Side-chain swaps in a minibinder for a Brevundimonas TfoX domain protein

The target is a TfoX N-terminal domain-containing protein from an unclassified Brevundimonas.

Target sequence: MAWDPDFGDWVQDHLSGLGRFEIKRMFGGAGALKGGAMFAILSSDTIWLKADDALAAEMAEEGSVRFEYGPPEKRRTLPYWSVPSAAMDDPEQALEWARRAVEVAFRPKPPRKRSSRP

Starting binder sequence: SEKKKAKKALKKFEKKLKKLKKRGGSESEKDIVRYDTMNYLQDIGATKYFDEAEDIYEKFFGNQ

Co-folded model of the target and the binder:
């Protein structure tokens, strides 16, 4: 799927309460970054917010789903969850979720083992 | 150090894409290569290399 710049413009406006952030293209979609830290995946007209366990649980209660990729026998996930649909209609709700996602993205993570998959 | 790791990851990314193009890899297989690479670059603080990764991907699968 080709990236739609109009969706990018909409996201910039919808989340403008965050202040300055960048949208960078990513392989047919985009990532949203604040201060160099990626806090969202922008794909399939959906905002996928980075979440820790607590935030993910709250998002799941609102009907959010986790980002999955790969074939079923090699299914993988990333810690990004679709923003609740109410937030797509209300910038103030979106900002509340997005501010938490930004905080998650800014937390230092332990180094991960490198992935070596054939 | 991040630059070295990022360049190495992009080389591996390119090799994997080349193999997928030769054998006609599925969209799901492409997704593994794309998102694993994206996640790795993010984890090491090398998101400035996303543009280069996009350019590499388009070299092999840049159809509309």
């Amino acid at each position: 799927m080709a990236w739609d710049p109009d969706f990018g413009d909409w996201v910039q406006d919808h989340l403008s309460g965050l202040g300055r952030f960048e949208i960078k293209r990513m392989f047919g979609g985009a990532g949203a970054l604040k201060g160099g830290a990626m806090f969202a995946i922008l794909s399939s007209d959906t905002i996928w917010l980075k979440a820790d366990d607590a935030l993910a649980a709250e998002m799941a209660e609102e009907g959010s789903v986790r980002f999955e990729y790969g074939p079923p026998e090699k299914r993988r996930t990333l810690p990004y969850w679709s923003v609740p649909s109410a937030a797509m209609d209300d910038p103030e709700q979106a900002l509340e979720w997005a501010r938490r996602a930004v905080e998650v993205a800014f937390r230092p993570k332990p180094p991960r083992k490198r992935s070596s998959r054939p | 150090s991040e630059k070295k790791k990022a360049k190495k990851a992009l080389k591996k990314f390119e090799k994997k894409l080349k193999k997928l193009k030769k054998r006609g890899g599925s969209e799901s297989e492409k997704d593994i290569v794309r998102y694993d690479t994206m996640n790795y670059l993010q984890d090491i603080g090398a998101t400035k290399y996303f543009d280069e990764a996009e350019d590499i991907y388009e070299k092999f699968f840049g159809n509309q």

All structures and binding outcomes here come from computation, and none has been measured.

The first step combines Asp31Trp, Arg34Tyr and Glu54Lys, and is predicted to be deleterious. In the starting design, Arg34 on binder helix 2 and Glu54 on helix 3 hydrogen-bond to the backbone of target Phe27, while Asp31 grazes target Tyr69 and Gly70. The variant cannot be placed reliably, so whether the new rings or the charge reversal are responsible is unclear. The start remains the working design.

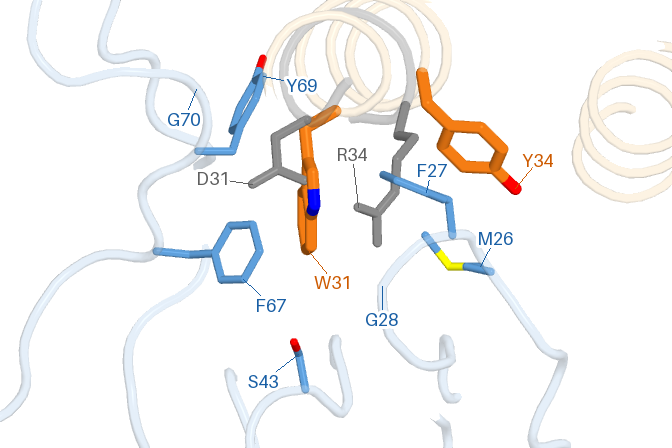
Asp31Trp and Arg34Tyr near target Phe27, Tyr69 and Gly70, with old side chains gray, new ones orange and target residues blue. These views use one predicted model apiece and draw its polar contacts as dashes; the description keeps to bonds found in a majority of the models.

Asn39Ser is predicted to be neutral and is not kept. Asn39, on helix 2, rests against target Leu78, which the shorter serine only just reaches. That contact apparently contributes little.

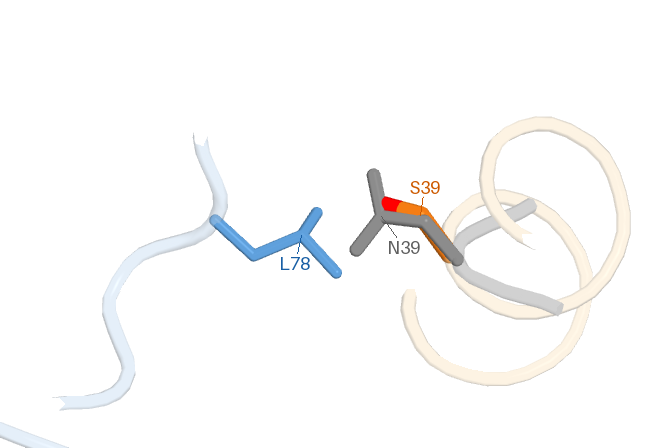
Asn39Ser beside target Leu78.

Together, Tyr35Asn, Met38Leu and Asn39Ser are expected to hurt, and the working design stands. Binder Tyr35 lies against target Phe67, Tyr69 and Leu78, and binder Met38 against target Met26, Phe27 and Met38. The variant has no trustworthy placement. Since Asn39Ser alone was tolerated, suspicion falls on the other swaps, which remove a ring and a flexible side chain from greasy patches.

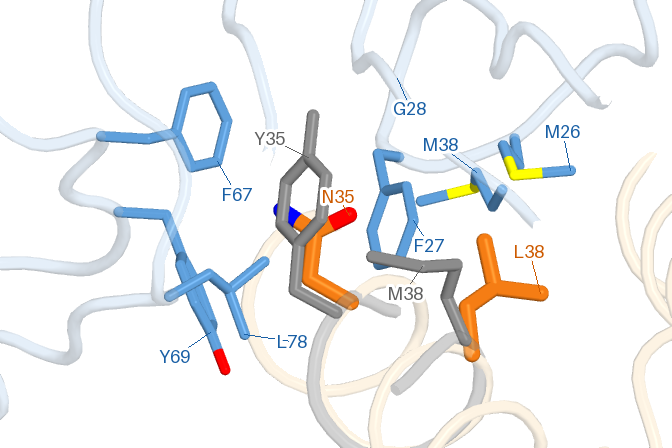
Tyr35Asn and Met38Leu with target Met26, Phe27, Met38, Phe67, Tyr69 and Leu78.

Asp55Gln is neither superior nor inferior by the score, and is left behind. Neither side chain at this helix 3 position makes lasting contact with the target, and small shifts elsewhere bring no net benefit.

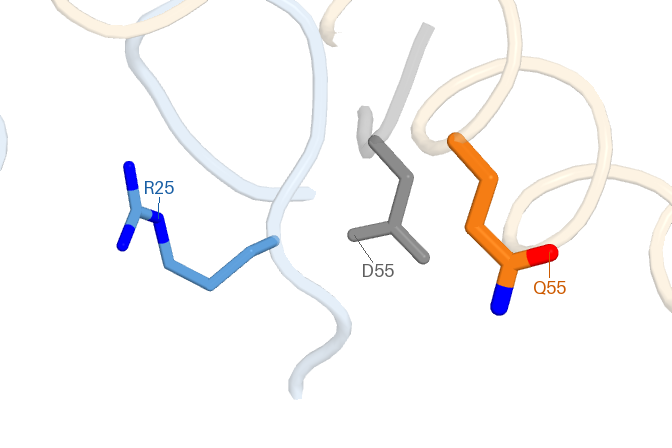
Asp55Gln with target Arg25.

Next come Ile32Val, Arg34Ala and Gln42Asn, which are predicted to boost binding greatly. All shorten side chains on helix 2. Val32 still meets target Tyr69 and Arg76 but leaves Gly70 and Pro71. Ala34 stays against target Phe27 without the backbone hydrogen bond, and Asn42 preserves the contact with target Met38 and the hydrogen bond to Tyr80. Binder Phe50 also reaches target Leu33. Less bulk may let the helix seat better, though no single swap can be credited. This becomes the working design.

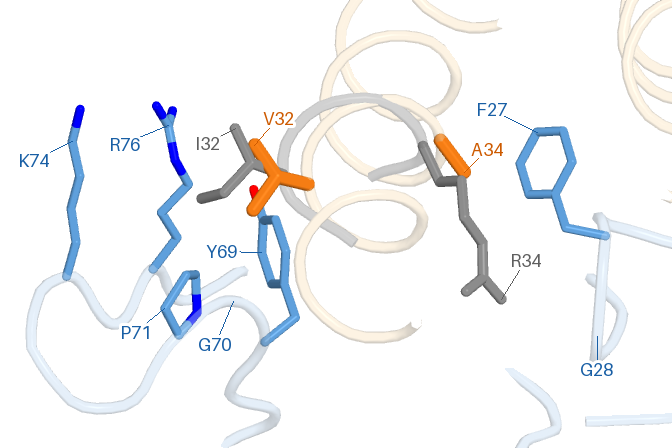
Ile32Val and Arg34Ala with target Phe27, Tyr69, Gly70, Pro71 and Arg76.

On this background Ser28Ala is predicted to be neutral, so serine stays. Either residue, early in helix 2, sits against the target's Gly70–Pro71 loop, suggesting that the hydroxyl is dispensable.

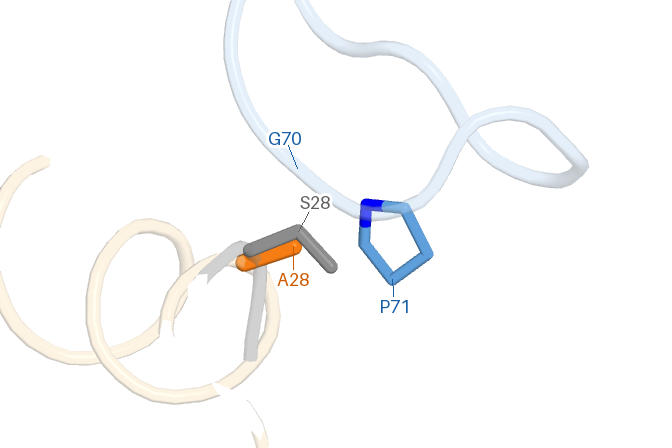
Ser28Ala beside target Gly70 and Pro71.

The pair Asp36Glu and Met38Gln is inferior by the score and is dropped. Binder Asp36 forms a salt bridge with target Arg76 and a hydrogen bond to Tyr69, whereas the longer glutamate retains only the bridge. Binder Gln38 touches target Met26 and Met38, bringing a polar amide to a hydrophobic surface. Either change could be costly.

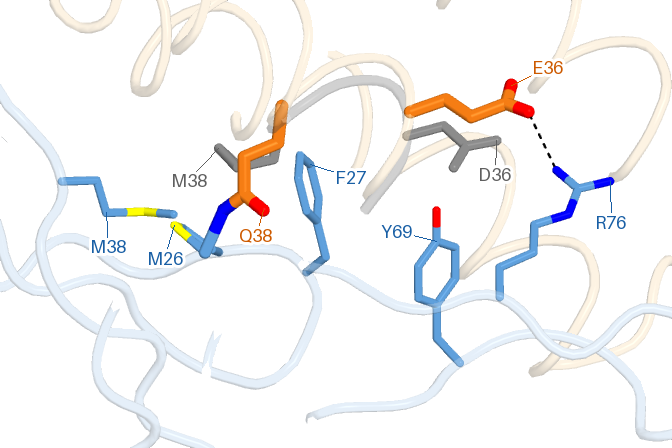
Met38Gln and Asp36Glu with target Met26, Met38, Tyr69 and Arg76.

Ser28Phe, Asp36Glu and Ile44Tyr are predicted to diminish binding sharply, and none is retained. Phe28 adds target Tyr69 to its loop contacts, and Tyr44 reaches target Pro111, where isoleucine had no regular partner. Glu36 again lacks the bond to target Tyr69. The extra aromatic contact evidently does not compensate, and may itself strain the fit.

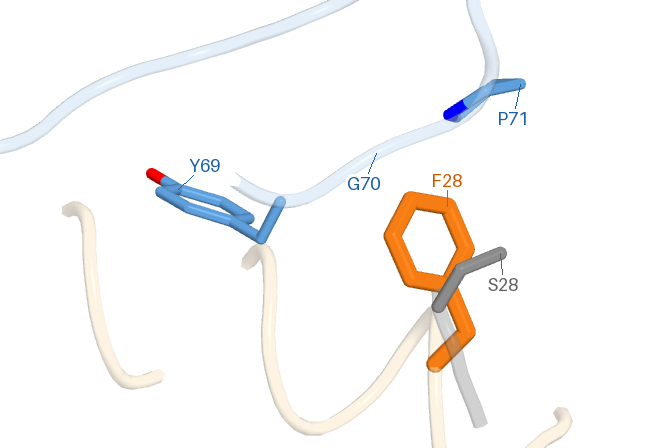
Ser28Phe against target Tyr69, Gly70 and Pro71.

Tyr57Lys is expected to help and enters the working design. On helix 3, the lysine maintains contact with target Phe27, presumably through its aliphatic stem. Binder Leu17 now meets that ring too, while Glu54 loses its bond to the Phe27 backbone. A rearranged fit around the ring may be the benefit, but the contacts do not fully explain it, since the new positive charge lies near target Arg25.

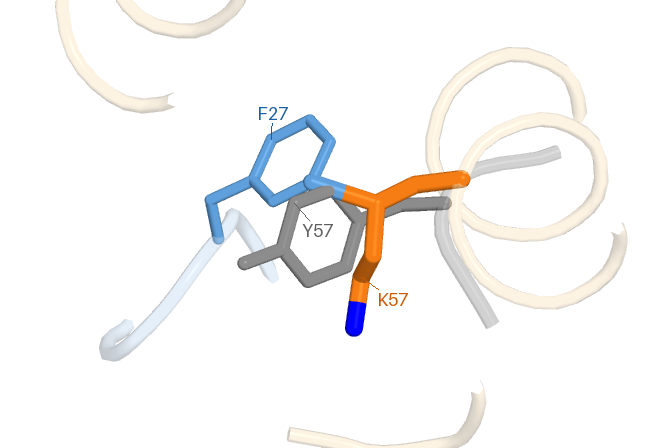
Tyr57Lys beside target Phe27.

A large predicted loss of binding follows from Phe13Ile, Met38Val and Thr47Trp, which are discarded. On helix 1, Ile13 loses the contact phenylalanine made with target Phe27. Binder Val38 still touches target Met26 and adds target Met38. On helix 3, Thr47 lay against target Leu33 and hydrogen-bonded to the Gly36 backbone, while tryptophan merely leans on Gly36. The lost ring contact and lost bond are both plausible causes.

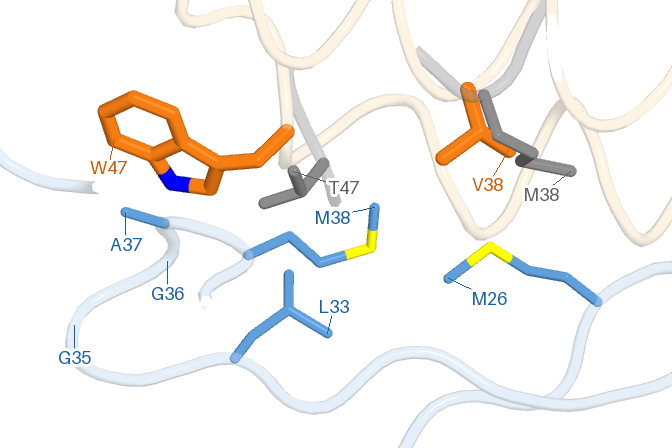
Thr47Trp and Met38Val with target Met26, Leu33, Gly36 and Met38.

Ser28Ala, Tyr40Glu and Lys57Tyr give a variant that is inferior by the score, leaving the working design unchanged. Ala28 keeps the loop contacts, and position 40 stays clear of the target. Restoring Tyr57 brings back the bond from binder Glu54 and removes Leu17 from target Phe27. That fits the earlier preference for lysine, although Glu40 could also contribute.

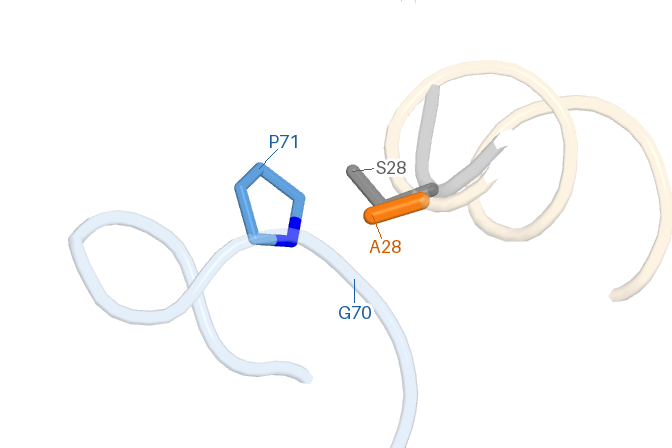
Ser28Ala at target Gly70 and Pro71.

Ser28Ala paired with Gly62Pro is predicted to be beneficial, and both are carried forward. Ala28 meets target Gly70 and Pro71 as serine did, and position 62, in the binder's tail, has no persistent target contact. Elsewhere, binder Phe13 moves from target Phe27 to Met26, Ala34 gains Met26 as Tyr35 leaves it, and Lys30 reaches Phe27. Proline may help by stiffening the tail, given that Ser28Ala was neutral earlier, but it is not tried alone.

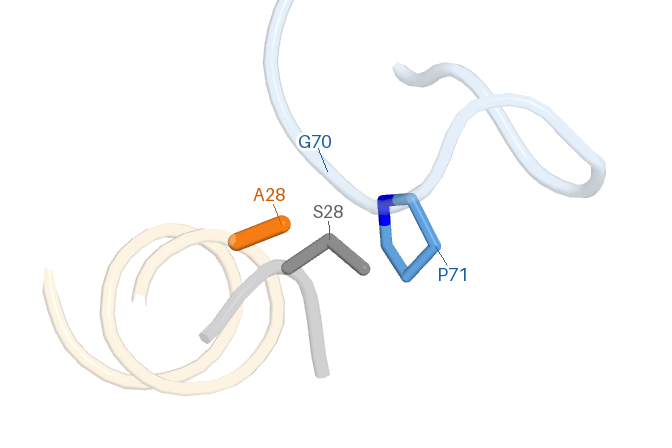
Ser28Ala next to the target loop at Gly70 and Pro71.

By the score, Lys30Ile is inferior, so lysine stays. Its long side chain reaches from helix 2 to target Phe27, which the shorter, branched isoleucine fails to do. Binder Leu17 also leaves Phe27, and Phe13 and Ala34 leave target Met26, with Phe13 returning to Phe27. Reach seems to count for more than hydrophobicity here.

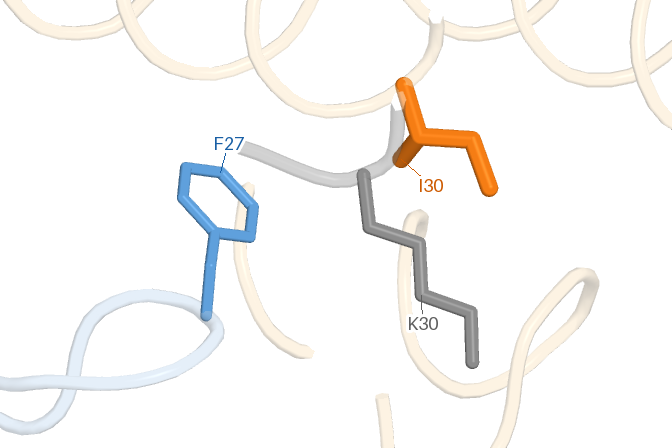
Lys30Ile near target Phe27.

Glu27Asp with Tyr35Arg is predicted to diminish binding and is set aside. Binder Glu27 only brushed target Met1, and aspartate loses even that. Arg35 retains target Phe67 and Tyr69 and hydrogen-bonds to the backbone of Phe27 and Gly28, but gives up Ile41. Binder Phe13, Leu17 and Ala34 lose contacts too. The new bonds probably cannot repay placing a charge where an aromatic ring sat.

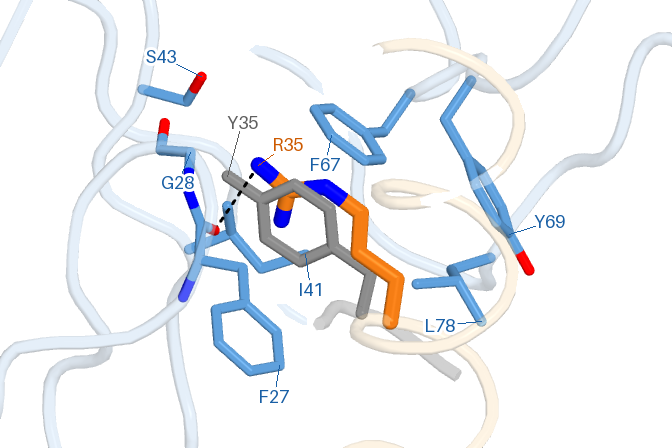
Tyr35Arg among target Phe27, Gly28, Ile41, Phe67 and Tyr69.

Leu17Gly, Phe50Val and Glu54Val are expected to hurt, and are not adopted. Gly17 loses target Phe27 and may destabilize helix 1. Binder Phe50 spanned target Lys24, Leu33 and Met38, whereas valine reaches only Lys24. Position 54 is marginal either way, so lost hydrophobic contact is the likelier explanation.

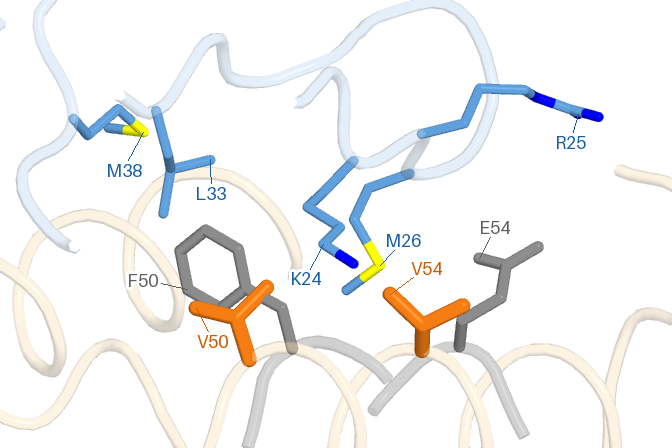
Phe50Val and Glu54Val with target Lys24, Arg25, Met26, Leu33 and Met38.

With Ala28Trp, Thr47Phe and Phe50Gln, the variant is far inferior by the score, and the working design holds. Trp28 extends to target Pro72. Phe47 gains target Ala37 and Phe106 but loses Leu33 and the Gly36 hydrogen bond, and Gln50 keeps only Leu33. Again, rings at 28 and 47 accompany a large drop, though the missing Phe50 confounds the comparison.

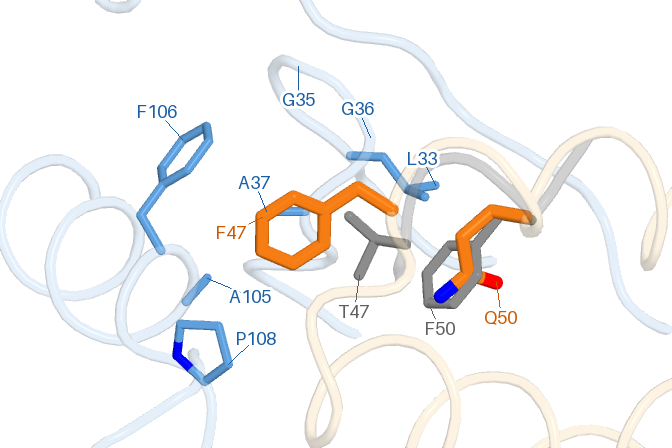
Thr47Phe and Phe50Gln near target Leu33, Gly36, Ala37 and Phe106, with the old binder laid onto the new pose.

Asn42Trp is predicted to be strongly deleterious and is rejected. Asparagine both touches target Met38 and hydrogen-bonds to its backbone. Tryptophan touches that methionine and target Lys50 but loses the bond, while binder Asp43 and Thr47 lose side-chain packing with target Lys109 and Gly36. The indole is probably too bulky for a site suited to a small amide.

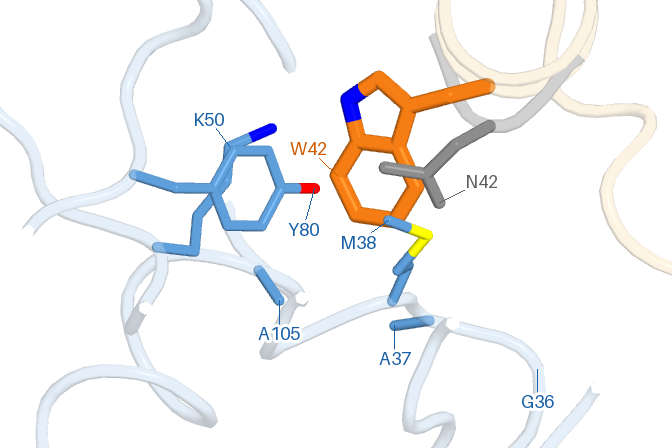
Asn42Trp with target Met38, Lys50 and Tyr80.

The best design overall carries Ser28Ala, Ile32Val, Arg34Ala, Gln42Asn, Tyr57Lys and Gly62Pro. It is far superior to the start by the score, and its interface is modelled with confidence.

Final binder sequence: SEKKKAKKALKKFEKKLKKLKKRGGSEAEKDVVAYDTMNYLNDIGATKYFDEAEDIKEKFFPNQ

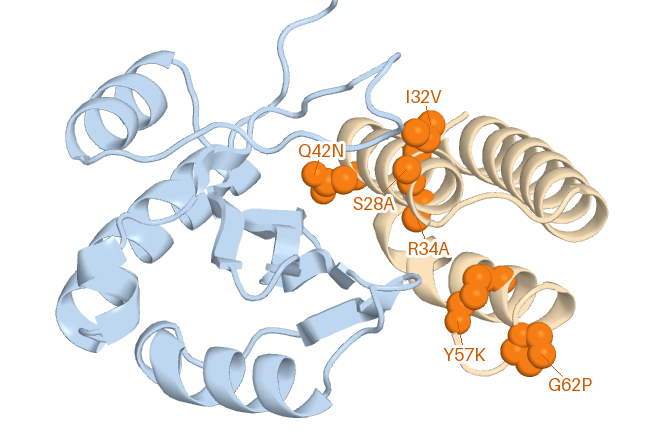
The final complex, with the target pale blue, the binder pale orange and side chains that differ from the start as orange spheres.

The predictions favor a binder that surrounds target Met26 and Phe27 with nonpolar surface, supplied here by Phe13, Leu17, Ala34, Met38, Phe61 and the long stems of Lys30 and Lys57. They also favor aromatic rings at binder 35, against target Ile41, Phe67 and Tyr69, and at binder 50, against target Lys24, Leu33 and Met38. Small residues suit binder positions 28, 32 and 34, and proline at 62 appears useful.

The favored polar side chains are short: Asp36 for target Tyr69 and Arg76, and Asn42 and Thr47 for the backbone of target Met38 and Gly36. Binder Asp43 and Asp51 pair with target Lys109 and Lys24, though neither was varied.

The predictions disfavor tryptophan at binder 42 and isoleucine at 30. With less certainty, because the swaps came in groups, they also disfavor large rings at 28 and 47, glutamate at 36, and replacing Tyr35, Met38 or Phe50 with smaller or more polar residues.